# Design review: a nanobody against molybdopterin synthase

The target is the molybdopterin synthase catalytic subunit from unclassified Desulfobacterales: MDPASMIHAIKQDPRYPECGMILCHNGVVRGRSLSGRPVSALDVKVDRNRLEDILAEQRQRPGIIDIIADIREGLLQQGEDIMVVVIAGSTRKKALPVLSEVIDRIKKEVVNETEYFG

The starting binder is a nanobody (VHH): QVQLQESGGGLVQPGGSLRLSCAASGSNFRTYTIGWYRQAPGKQREQVATITSSGSPYYADSVKGRFTISRDNAKNTVYLQMNSLKPEDTAVYYCNAYNTKEPSYFPSSWGQGTQVTVSS

The site includes a largely acidic target helix bearing E52, D53, A56, E57, R59 and Q60, strand residues D66, I68 and D70, and an N-terminal region around P14, R15 and E18. Initially, the binder's CDR1 and CDR2 loops meet the helix, CDR3 spans helix and strand, and the framework covers the N-terminal region. Numbering is sequential along each chain and follows no antibody scheme.

All structures and binding changes here are computed predictions, not experimental observations. Each variant is made from and compared with the reference, the best design so far.

## 1. Positions 98 and 105

Two CDR3 changes, Y to W at position 98 and Y to E at position 105, make predicted binding much weaker. In the reference, binder Y98 rests against target R59 and D66 and hydrogen-bonds to D66, while binder Y105 grazes target M6 and I68. The variant cannot be placed reliably. Losing the Y98 hydroxyl or putting a charge beside nonpolar residues could each be responsible.

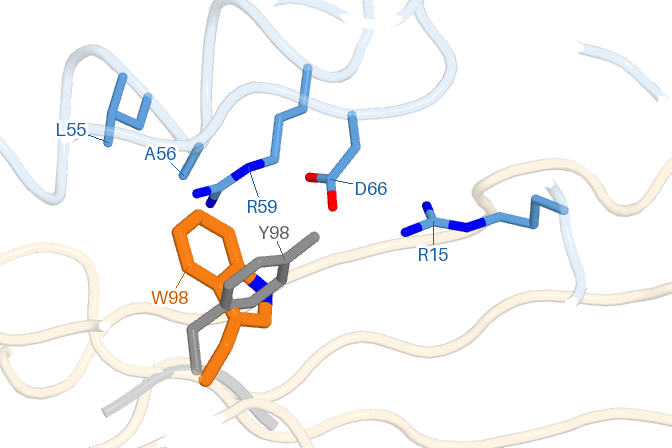
Y to W at position 98, overlaid on the reference pose near target R15, R59 and D66, with the old side chain gray, the new one orange and target residues blue. These views use one predicted model apiece and draw its polar contacts as dashes; the text counts only contacts that most of the models share.

## 2. Positions 58 and 105

With Y to D at position 58 in CDR2 and Y to R at position 105 in CDR3, the design ranks far lower. Binder Y58 normally lies against target A56 and E57. No dependable pose emerges, but aspartate would replace a broad ring with a negative charge facing an acidic helix. Arginine may also suit the nonpolar target M6 and I68 poorly.

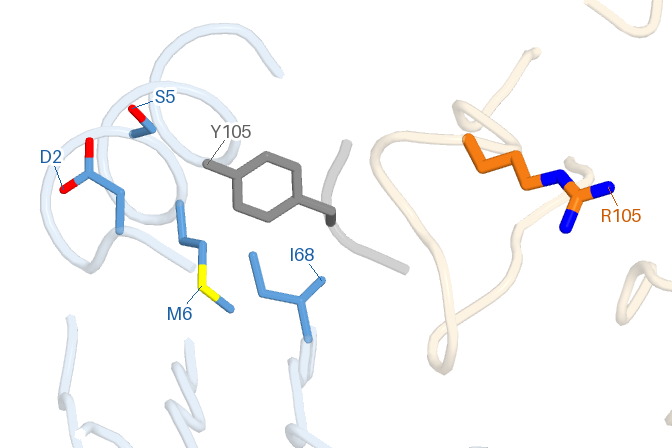
Y to R at position 105, overlaid on the reference pose beside target D2, S5, M6 and I68.

## 3. Positions 100 and 103

Changing T to P at position 100 and P to V at position 103 is predicted to be severely damaging. These CDR3 residues originally touch target E52 and D70, respectively, and the variant's placement is uncertain. Because proline restricts the backbone, adding one and removing another may reshape the loop.

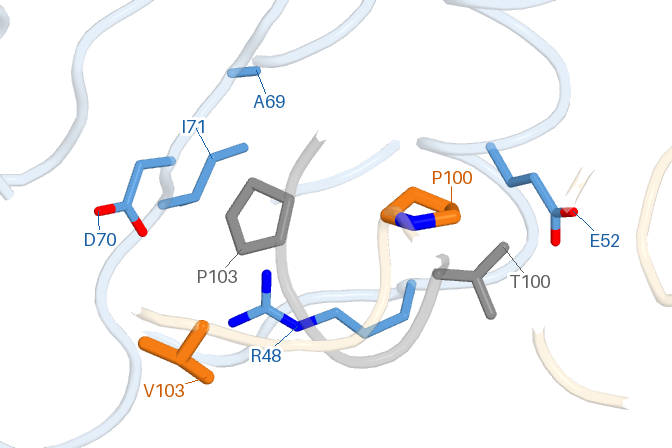
T to P at position 100 and P to V at position 103, on the reference pose near target R48, E52 and D70.

## 4. Positions 33 and 58

This variant pairs T to V at position 33 in CDR1 with Y to D at position 58, and predicted binding is far weaker. Valine resembles threonine in shape but cannot reproduce a hydroxyl's bonding, which puts the hydrogen bond from binder T33 to target E52 at risk. The aspartate may again be repelled by target E57. Without a reliable pose, both explanations are tentative.

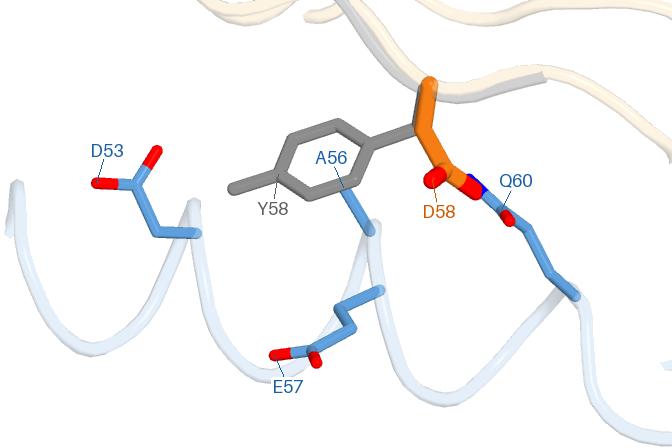
Y to D at position 58, on the reference pose beside target D53, A56, E57 and Q60.

## 5. Positions 59, 103 and 105

Together, Y to R at position 59, P to E at position 103 and Y to A at position 105 rank far lower. Binder Y59, in CDR2, only brushes target Q60 in the reference. The modelled complex is uncertain, but in CDR3 glutamate would approach the like-charged target D70, and alanine would offer little surface to target M6 and I68.

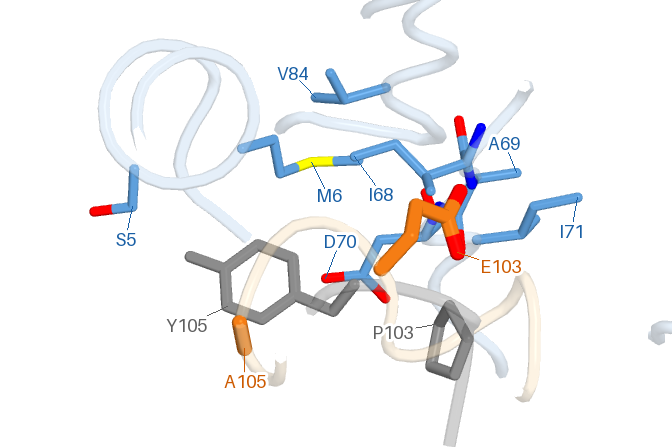
P to E at position 103 and Y to A at position 105, on the reference pose near target M6, I68 and D70.

## 6. Positions 100 and 103

After T to V at position 100 and P to V at position 103, predicted binding is weaker. Binder V100 still leans on target E52, but V103 loses proline's contact with target D70 and finds no stable replacement. Framework Q47 gains a hydrogen bond to target Q60. The setback is smaller than in variant 3, which differs only at position 100, suggesting that valine fits there better than proline.

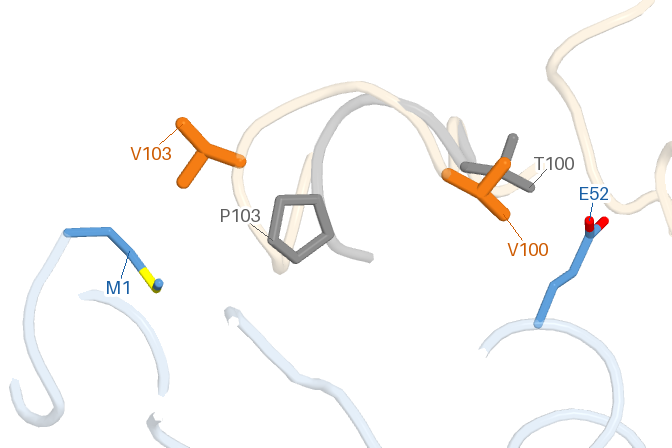
T to V at position 100 and P to V at position 103 near target M1 and E52, with the reference overlaid on the new pose.

## 7. Positions 50 and 58

In CDR2, T to Y at position 50 with Y to L at position 58 is predicted to be damaging. Binder Y50 settles against target A56, which threonine only skimmed, and L58 retains contact with target A56 and E57. Elsewhere, binder K101 gains a hydrogen bond to target N49 and a salt bridge to target E52. These contacts do not explain the decline.

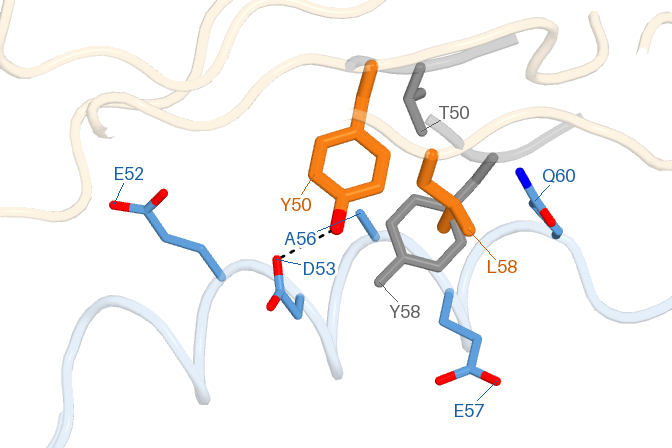
T to Y at position 50 and Y to L at position 58, with target E52, A56, E57 and Q60.

## 8. Positions 58 and 104

Combining Y to D at position 58 with S to G at position 104 gives a much lower rank. Binder S104, in CDR3, has only a glancing contact with target A69, and the variant has no trustworthy pose. All three variants with binder D58 fare badly, consistent with repulsion from the acidic helix, although none isolates that change.

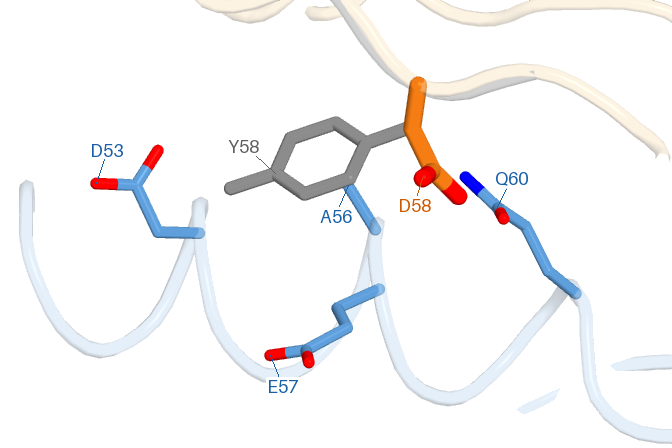
Y to D at position 58, superimposed on the reference pose near target D53, A56 and E57.

## 9. Positions 58 and 105

Y to F at position 58 and Y to G at position 105 leave predicted binding much weaker. No reliable complex is obtained. Phenylalanine preserves the ring that meets target A56 and E57, whereas glycine removes a whole side chain and loosens CDR3. The glycine is therefore the likelier cause, though the two effects are not separated.

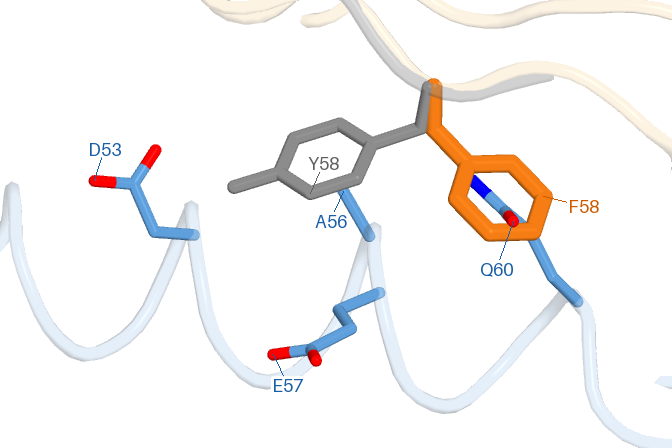
Y to F at position 58, on the reference pose beside target A56, E57 and Q60.

## 10. Positions 104 and 105

With S to G at position 104 and Y to F at position 105, predicted binding is stronger. Two marginal CDR3 residues now engage: the G104 backbone hydrogen-bonds to target D70, and F105 nestles against target M6, A9 and I68. Removing the ring's hydroxyl plausibly suits this nonpolar patch, and glycine may help the loop adjust. Binder Y98 and K101 also gain hydrogen bonds to target R15 and N49, respectively. Both changes enter the new reference.

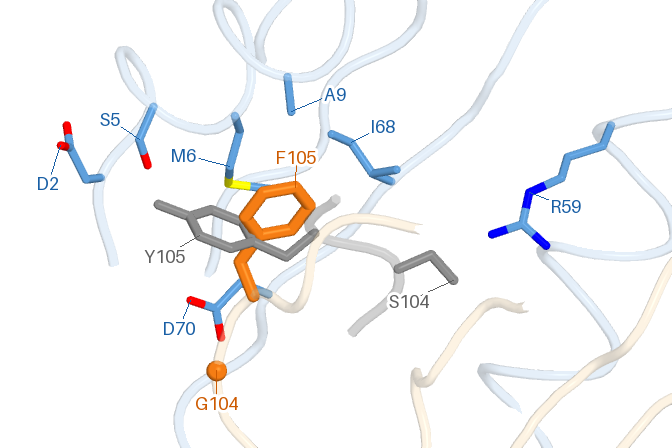
S to G at position 104 and Y to F at position 105, with target M6, A9, I68 and D70.

## 11. Positions 56 and 104

The pair S to N at position 56 and G to K at position 104 is predicted to be tolerated, ranking about level with the reference. In CDR2, N56 turns a faint contact with target D53 into a hydrogen bond, while binder K104 loses the backbone bond to target D70. Gain and loss may cancel, and neither change is kept.

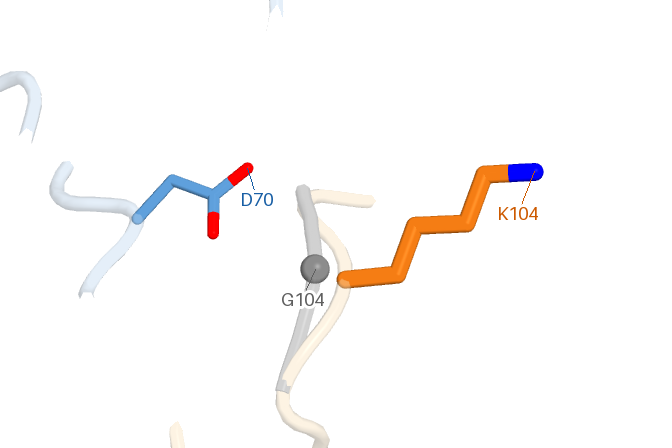
G to K at position 104, beside target D70.

## 12. Positions 98, 104 and 105

Changing Y to L at position 98, G to E at position 104 and F to R at position 105 makes predicted binding far weaker. The pose is unresolved, and each change has a plausible cost. Leucine cannot make tyrosine's side-chain hydrogen bonds to target R15 and D66, glutamate would face target D70, and arginine would bring charge to the nonpolar patch.

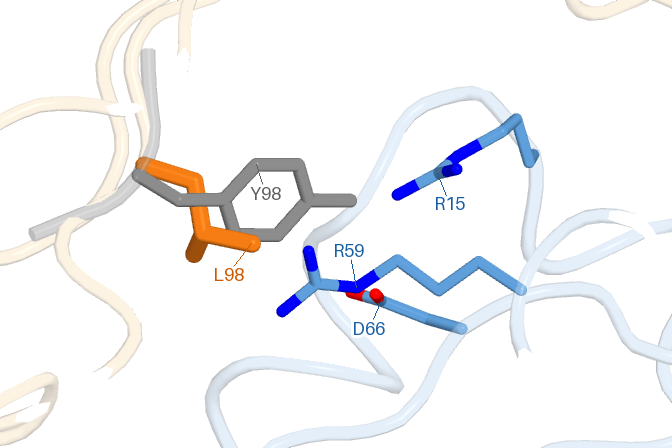
Y to L at position 98, on the reference pose near target R15, R59 and D66.

## 13. Positions 32 and 53

Y to G at position 32 in CDR1, together with S to R at position 53 in CDR2, is predicted to be advantageous. Position 32 stays at the fringe of target E52. Binder R53 keeps the backbone hydrogen bond to that glutamate but loses serine's additional bond.

Positive charge may complement the acidic helix, though no salt bridge from R53 appears. The benefit could also be indirect: binder Q47 bonds to target Q60, binder Y98 trades its bond to target R15 for one to R59, and framework W110 reaches target D13. This variant becomes the reference.

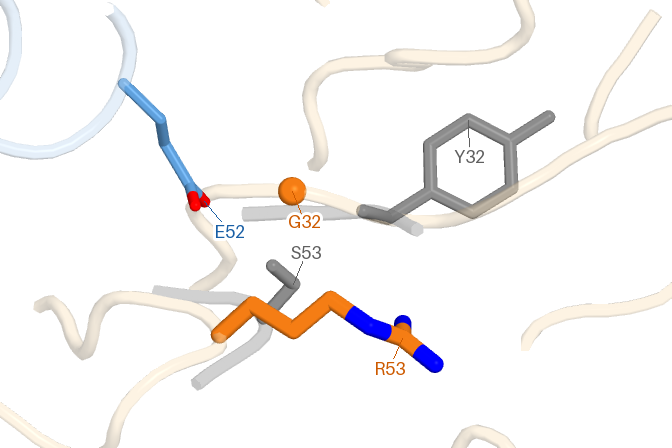
Y to G at position 32 and S to R at position 53, beside target E52.

## 14. Positions 50 and 105

A variant with T to V at position 50 and F to L at position 105 ranks far lower. The binder shifts, and L105 merely grazes target D13 and R15, whereas phenylalanine lay against target I68 and D70. Binder V50 makes no lasting contact, and W110 leaves target R15. Hydrophobicity alone may be insufficient at position 105, although the valine could contribute.

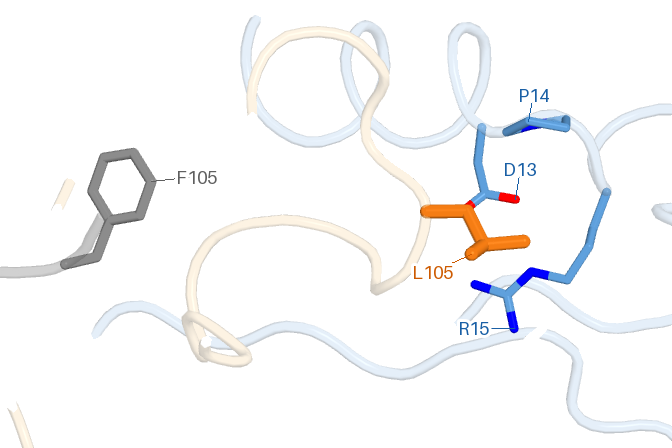
F to L at position 105 near target D13, P14 and R15, with the reference overlaid on the new pose.

## 15. Positions 98 and 106

Y to F at position 98 plus F to V at position 106 is predicted to be highly damaging. The variant has no convincing placement. Phenylalanine lacks the hydroxyl with which binder Y98 can bond to target R59 and D66, a likely cost. Binder F106 has no consistent target contact but might support the shape of CDR3.

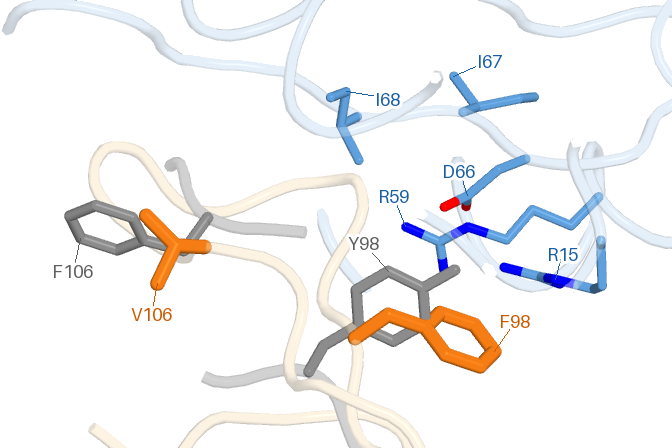
Y to F at position 98 and F to V at position 106, on the reference pose near target R59, D66 and I68.

## 16. Positions 58, 104 and 105

With Y to N at position 58, G to N at position 104 and F to Y at position 105, predicted binding is much weaker. Binder N58 keeps contact with target Q60 but gives up A56 and E57, while binder N104 hydrogen-bonds to target D70. Binder Y105 moves from target I68 and D70 to R48, L51 and L55, bonding to target R48 and the A69 backbone. The new polar contacts apparently fail to compensate for the altered packing.

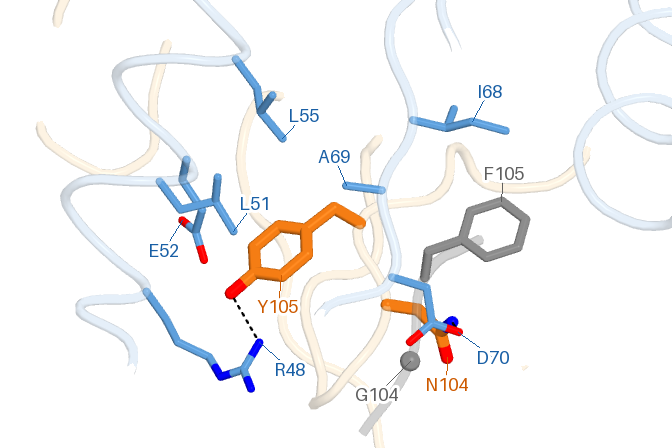
G to N at position 104 and F to Y at position 105, with target R48, L51, L55, A69 and D70.

## 17. Positions 56, 58 and 108

The combination of S to K at position 56, Y to F at position 58 and S to N at position 108 ranks higher. Binder K56 reaches target D53, where serine had no stable contact, and its charge may suit that acidic surface. Binder F58 still covers target A56, E57 and Q60, suggesting the hydroxyl is dispensable. In CDR3, N108 stays peripheral and F105 regains target A9. All three changes are kept, with their individual contributions unknown.

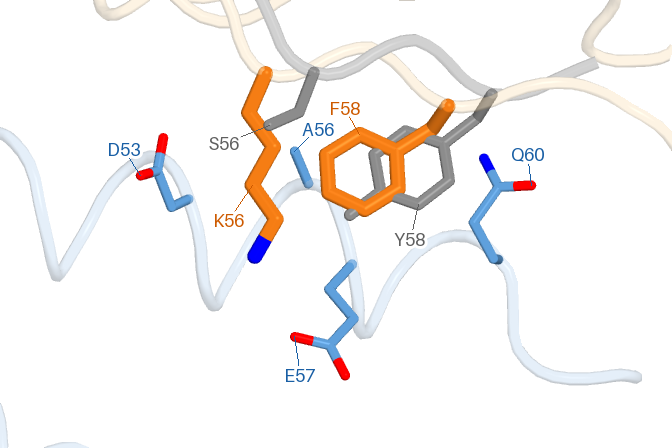
S to K at position 56 and Y to F at position 58, with target D53, A56, E57 and Q60.

## The resulting design

Variant 17 is the best overall, ranking far higher than the start with a confidently predicted interface. It carries binder G32, R53, K56, F58, G104, F105 and N108.

Its sequence is: QVQLQESGGGLVQPGGSLRLSCAASGSNFRTGTIGWYRQAPGKQREQVATITRSGKPFYADSVKGRFTISRDNAKNTVYLQMNSLKPEDTAVYYCNAYNTKEPGFFPNSWGQGTQVTVSS

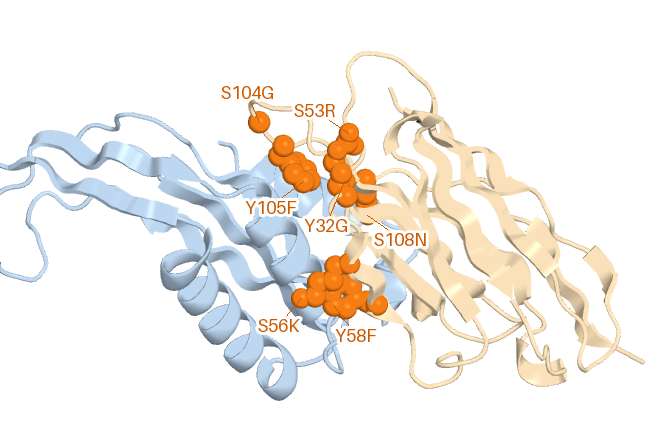
The final complex, with the target pale blue, the binder pale orange and side chains that differ from the start as orange spheres.

## What this target wants from a binder

The predictions favor three aromatic anchors on the binder: phenylalanine or tyrosine at position 58 against target A56, E57 and Q60; tyrosine at 98, hydrogen-bonding to target R59 and D66; and phenylalanine at 105 on target M6, A9 and I68. Since every variant combines changes, these preferences are inferences.

Around target E52 and D53, they favor hydrogen-bonding or basic residues, as at binder T33, T52, R53, S54 and K56. The framework also contributes, with Q47 bonding to target Q60 and W110 covering target D13, P14 and R15. Glycine at binder position 104 accompanies a predicted gain, though a variant with lysine there is tolerated.

The predictions argue against aspartate or loss of the ring at binder position 58, replacing Y98, moving the CDR3 proline, and small, charged or aliphatic residues at 105. They favor preserving the ring contacts over trading them for extra hydrogen bonds.